Target, a DUF7770 domain-containing protein from Dichomitus squalens: MPVLFVRILVNMILGGRASGETSTQSVPMAHFRILLVLDDSSNSPLSIGLNSVGLVTTTGLTRMHVISRNWTHSAGTTRVLAEQDVHFIPGHALPTVDTVLNLLVGNKRHHYMLHASGSGCRYWTKVVLQDLIRAGYMAPGSDSIVATIKDEIAKANPQILMLADAEGTFF

Starting design, a 64-residue minibinder: QEEEELPLLDDDDDGDFQVVLSLWVDDNGRLVVIRYIKYKDGTIERSRYYFDDSINFRAFGLVR

The two are predicted to dock like this:
């Protein structure tokens, strides 16, 4: 099934480890994730969500989650802080879901460790966009939208803990 | 330490079931895929798969 475009979706979540005291109920944080939009119609919405999900612990080890969804705009339970679309280069064949997922697995995007600070979801999101740019699906510079979104969220939401731009490790 | 809590298995999906794949690498360097099928009644089916090469993701039922 072809991917029509990519949607960057940022949600407010509760969590993030600071120093391990009573922060378990925690601090509002921004979590970046990706939707592969397959159908953006109002009557048959369909997307594949991509997340790098921290399992636990001080190691920051993650797994890549791939989630089928019958929606393309998050509504209801999770606060959406931002939505931005990234389009493929016009006139080129659209990548399929299978093509995108194998590209990411081939580049080890499922084998990722967050930075020791606990940060790294913005970097993971940026690297996924960079993979799509390098593969020729997106125009160079399309990954700059991650920094733009982060700055807009931080400006509008001073209550959100915006962790530093830290790079995790693909290994 | 505590697990990082994220919006998991799609908190707004109203379909009969939802498919989630969880991907990582085992100690032998193989790709591990766990498929979860979450039904509305709370039942979860789990299947584990191992791969050395490219994957046919369509075979997991991500898209109906």
């Amino acid at each position: 099934m072809p991917v029509l475009f990519v949607r960057i979706l940022v949600n407010m979540i509760l969590g993030g480890r600071a120093s391990g005291e009573t922060s378990t109920q925690s601090v509002p944080m921004a979590h970046f994730r990706i939707l592969l939009v397959l159908d953006d119609s109002s009557n048959s919405p369909l997307s594949i969500g991509l997340n790098s999900v921290g399992l636990v612990t001080t190691t920051g080890l993650t797994r890549m989650h791939v989630i089928s969804r019958n929606w393309t705009h998050s509504a209801g339970t999770t606060r959406v802080l931002a939505e931005q679309d990234v389009h493929f280069i016009p006139g080129h064949a659209l990548p399929t879901v299978d093509t995108v997922l194998n590209l990411l697995v081939g580049n080890k995007r499922h084998h990722y460790m967050l930075h020791a600070s606990g940060s790294g979801c913005r970097y993971w999101t940026k690297v996924v966009l960079q993979d799509l740019i390098r593969a020729g699906y997106m125009a160079p510079g399309s990954d700059s939208i991650v920094a733009t979104i982060k700055d807009e969220i931080a400006k509008a939401n001073p209550q959100i803990l915006m962790l530093a731009d830290a790079e995790g490790t693909f290994f | 330490q505590e697990e990082e809590e994220l919006p998991l298995l799609d908190d707004d999906d109203d379909g009969d079931f939802q498919v989630v794949l969880s991907l990582w690498v085992d100690d032998n360097g193989r790709l591990v895929v766990i498929r979860y099928i979450k039904y509305k009644d709370g039942t979860i089916e789990r299947s584990r798969y191992y791969f050395d090469d490219s994957i046919n993701f369509r075979a997991f039922g991500l898209v109906r």

The site centered on a target strand, where M64, V66 and S68 paired with the backbone of the binder's first strand at L23, L21 and V19. On one side, an acidic binder loop approached target N70 and W71. On the other, the binder's C-terminal loop lay against a target helix bearing D98, L101 and N102, while binder V25 and L31 reached target H110.

All structures and binding effects described here came from computation, not experiment. Each variant was compared with the template, the best design up to that point.

## F57I

Binder F57 packed against target L101 and N102, and its backbone hydrogen-bonded to target D98. Replacing it with isoleucine was predicted to impair binding. I57 kept the backbone bond and touched target V97, D98 and L101, but no longer N102. The shorter, branched side chain probably covered the helix less well than a flat ring. The template was unchanged.

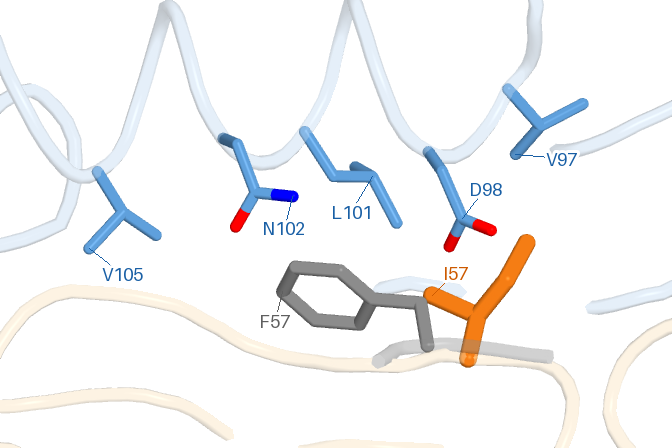
F57I beside target V97, D98, L101 and N102, with the old side chain gray, the new one orange and target residues blue. Dashes in these pictures mark polar contacts in a single prediction; the discussion ignores those that don't recur across predictions.

## E2R

E2, near the binder's N-terminus, had no stable contact with the target. The charge reversal was predicted to be neutral and was not kept. R2 only grazed target T57, probably too loosely for its charge to matter.

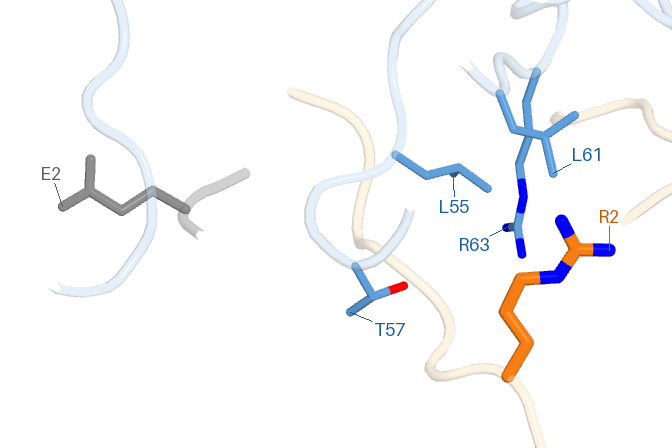
E2R near target L55, T57 and R63, with the old binder overlaid on the new pose.

## L9F

Binder L9 lay in the same N-terminal stretch, also without a lasting target contact. Phenylalanine was computed to make no difference, and the template stood. Although binder E5 now touched target V56, the added ring found nothing to pack against.

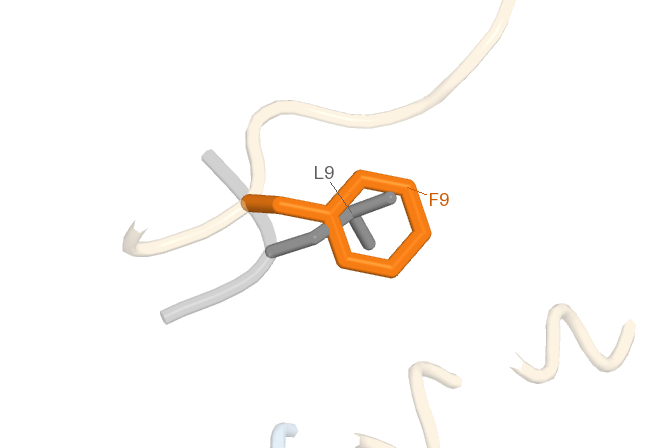
L9F, with no target residue close enough to draw.

## P7D

The binder's loop residue P7 made no persistent target contact. Aspartate was expected to leave affinity unchanged and was not adopted. D7 brushed target N51, I67 and R69 without forming a salt bridge, suggesting that a nearby arginine was not enough to make the charge useful.

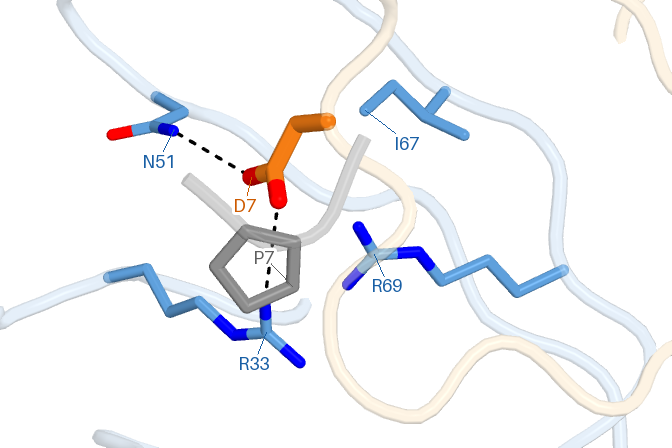
P7D near target R33, N51, I67 and R69, with the old binder overlaid on the new pose.

## E4S/L8E/W24Y/L31N

In the binder's N-terminal loop, E4 skimmed target L55 and V56, and L8 had no steady partner. W24, in the first strand, packed on target R63, and L31, in the second, on target H110. Together the replacements were predicted to be beneficial, and this variant became the template.

S4 and E8 made no stable contacts, Y24 still lay against target R63, and N31 hydrogen-bonded to target H110. Binder F51, F57 and V63 gained packing on target V105, D98 and I48, respectively. An amide plausibly suited the polar histidine better than leucine had, but no single replacement could be credited.

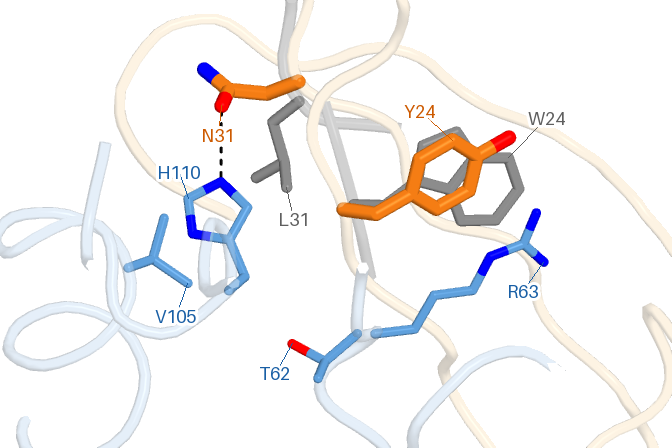
W24Y and L31N near target T62, R63, V105 and H110.

## L21I

Binder L21 paired with target V66 through the backbone. Isoleucine was predicted to be neutral, so leucine stayed. The pairing persisted, as might be expected of a branched residue well suited to strands. Nearby gains and losses apparently balanced, with binder V25, for example, trading target H110 for F171.

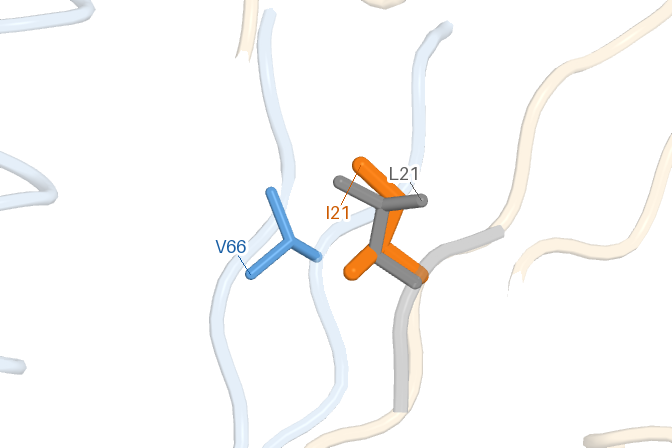
L21I opposite target V66.

## L62I

Near the binder's C-terminus, L62 packed on target I48, V66 and S68. Its isomer was computed to have no appreciable effect and was not retained. I62 lost target S68 but kept I48 and V66, suggesting that covering these nonpolar residues mattered more than the exact branching.

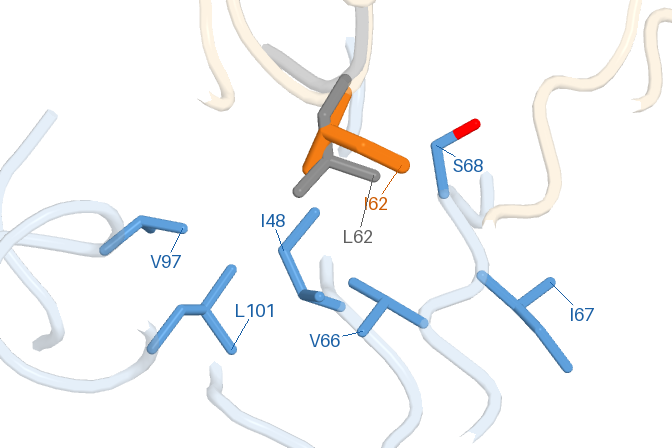
L62I among target I48, V66, S68, V97 and L101.

## Q1E/D10Q/N31R/I34H

Binder D10 formed a salt bridge with target R69 and packed on W71, while binder N31 hydrogen-bonded to target H110. Q1 and I34 only grazed target V56 and R63, respectively. No change in affinity was expected from the combination, and the template remained.

The pose shifted, with Q10 moving to target V53, R31 barely reaching target H110, and E1 and H34 making no steady contact. Binder D11 gained a salt bridge to target R33, and binder D13 a hydrogen bond to target S74. The acidic loop may have compensated by finding other partners.

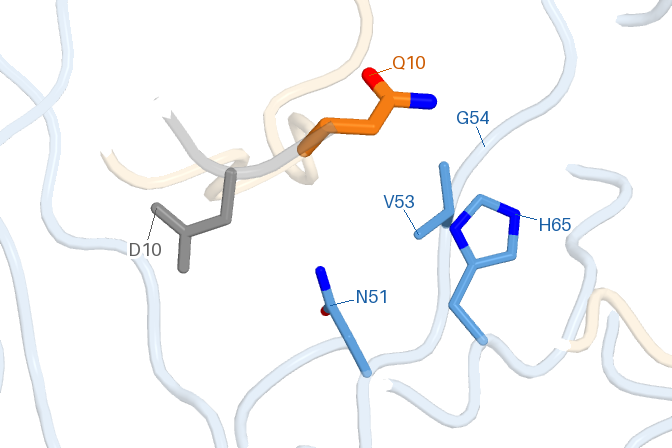
D10Q near target N51, V53, G54 and H65, with the old binder overlaid on the new pose.

## Y24F

Binder Y24 rested against target R63. Removing its hydroxyl was predicted to be neutral, and tyrosine was kept. F24 packed on the same arginine, so the ring, which can lie along an arginine side chain, seemed sufficient.

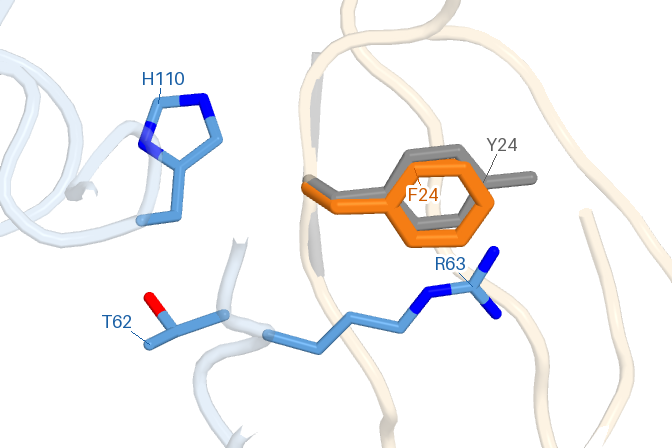
Y24F near target T62, R63 and H110.

## S4E/D10E/Y24W/N31Y

This variant restored the starting residues at S4, which had no stable contact, and Y24, which packed on target R63. It also replaced D10, the partner of target R69 and W71, and N31, the partner of target H110. The set was predicted to be strongly deleterious and was discarded.

E10 switched its salt bridge to target R33, and W24 stayed on R63. Y31 packed on target V105 and H110 without the hydrogen bond. Binder F51 lost target V105, and binder F57 moved toward it, losing its packing and backbone bond at target D98. The bulky Y31 may have disturbed the fit along the helix, although its effect was not isolated.

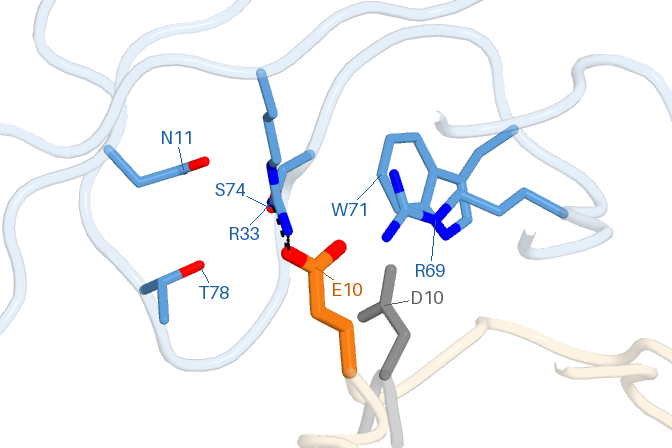
D10E near target R33, R69, W71 and S74.

## Q1M/P7A/D11K/L21I

Binder Q1 and P7 lightly touched target V56 and H65, respectively, D11 had no steady partner, and L21 paired with target V66. The combination was computed to be neutral and was not carried forward.

In a shifted pose, M1 packed on target L55, A7 had no lasting contact, K11 grazed target T78 and I21 kept the pairing. Binder E5 gained a salt bridge to target R63 as binder D10 lost its bridge to target R69, again suggesting interchangeable loop contacts.

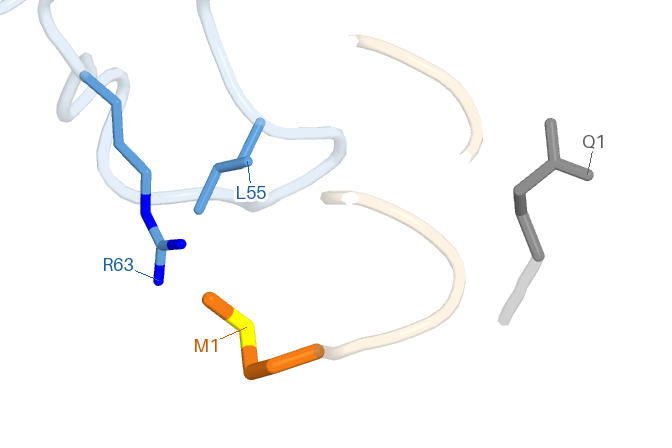
Q1M near target L55 and R63, with the old binder overlaid on the new pose.

## G15A/L23E/I34S/I55L

Binder L23 paired with target M64 and packed on M64 and H110, and the backbone of binder I55 hydrogen-bonded to target N102. G15 and I34 made only glancing contact with target N70 and R63, respectively. These replacements were predicted to impair binding severely and were dropped.

No reliable pose emerged, so new contacts could not be assigned. L23E was the likeliest cause, since it put a charge where leucine had covered a methionine. However, I34S could also have weakened the binder's own sheet, and neither was tried alone.

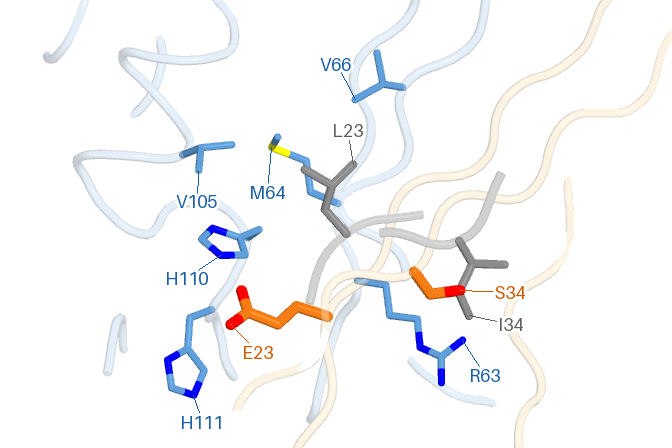
L23E and I34S near target R63, M64, V66 and H110, with the variant overlaid on the template's pose.

## N56Q

Binder N56, in the C-terminal loop, had only marginal contact with target D98. The longer amide was expected neither to enhance nor to reduce affinity, and the template stood. Q56 remained just as peripheral, though neighboring F57 lost its packing on target D98.

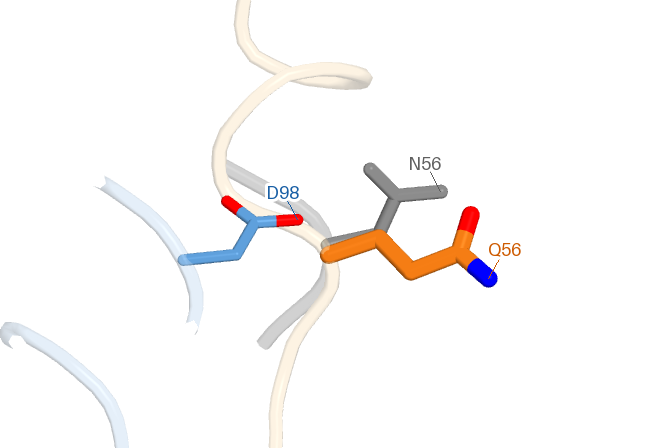
N56Q beside target D98.

## V20L

V20, in the binder's pairing strand, packed on target I67. Leucine was predicted to improve binding, giving a new template. L20 reached both target H65 and I67, probably because its extra length spanned these side chains on one face of the target strand.

The pose also shifted. Binder D11 and D14 formed salt bridges with target R33, and binder D13 bonded to target S74, while binder D10 lost target R69 and binder Q18 lost target I67 and S68. Similar loop changes had accompanied a neutral variant, making the added packing the likelier explanation.

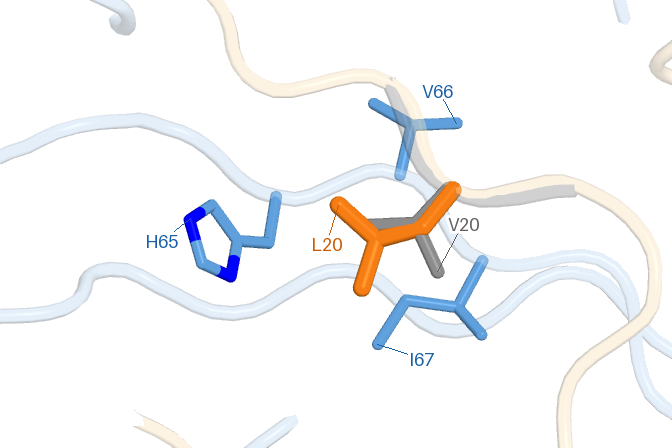
V20L against target H65, V66 and I67.

## F17Y

Just before the binder's first strand, F17 packed on target I67. Adding a hydroxyl was predicted to be neutral, and phenylalanine stayed. Y17 had no steady contact, and binder D11, D13 and D14 lost their bonds to target R33 and S74. The absence of a computed penalty suggested that these contacts contributed little.

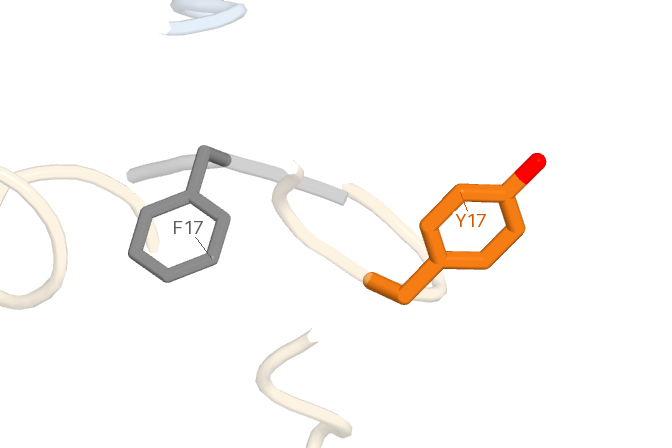
F17Y, with the old binder overlaid on the new pose and no target residue close enough to draw.

## L21F/Y24N/V25L/N31Q

In the binder's first strand, L21 paired with target V66, Y24 packed on target R63 and V25 on target H111. Binder N31 hydrogen-bonded to target H110. Replacing all four was computed to be highly unfavorable, so the template was retained.

The contacts did not readily explain this. F21 and N24 kept their partners, L25 added target F171, and Q31 bonded to both target H110 and H111. Elsewhere, binder V19 lost a backbone bond to target S68 and binder V63 lost target V97, while binder L62 gained a bond to S68. Extra bulk at 21 or loss of the ring at 24 may have worsened the fit.

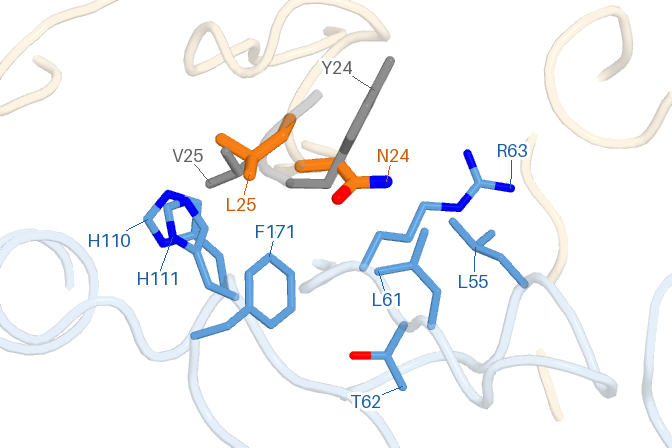
Y24N and V25L near target R63, H110, H111 and F171.

## D11N

Binder D11 formed a salt bridge with target R33. The uncharged amide was predicted to leave binding essentially unchanged and was not kept. Binder N11 had no stable target contact, implying that the bridge was dispensable, perhaps because water competes well for charges on a loop.

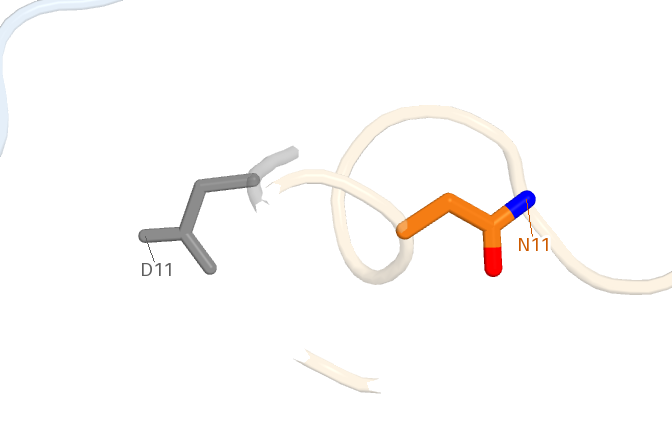
D11N, with the old binder overlaid on the new pose and no target residue close enough to draw.

## Final design and target preferences

The best design carried E4S/L8E/V20L/W24Y/L31N: QEESELPELDDDDDGDFQVLLSLYVDDNGRNVVIRYIKYKDGTIERSRYYFDDSINFRAFGLVR

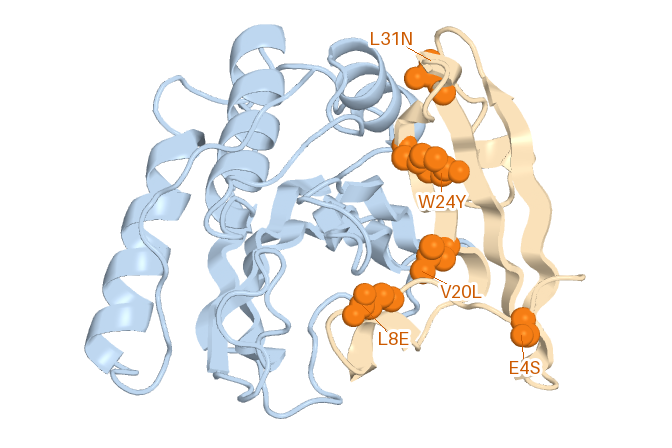
The final complex, with the target pale blue, the binder pale orange and side chains that differ from the start as orange spheres.

This design was predicted to bind far better than the starting one, with a confidently modelled interface. The predictions favored a binder strand whose positions 19, 21 and 23 paired with target S68, V66 and M64. Along it, they favored leucine at 20 over target H65 and I67, the only gain traced to a single replacement. Leucine or isoleucine served at 21, leucine at 23, and tyrosine or phenylalanine at 24 against target R63.

Beyond the strand, the predictions favored phenylalanine over isoleucine at 57 on the target helix, and accepted leucine or isoleucine at 62 against target I48 and V66. Asparagine at 31 suited target H110, although its hydrogen bond was not shown to be essential. The N-terminal stretch tolerated varied side chains, and its individual salt bridges appeared to matter little.

The clearest single replacement to avoid was F57I. A charge at 23, tyrosine at 31, and phenylalanine at 21 combined with loss of the ring at 24 also warranted caution, though each appeared only alongside other replacements in variants predicted to bind much worse.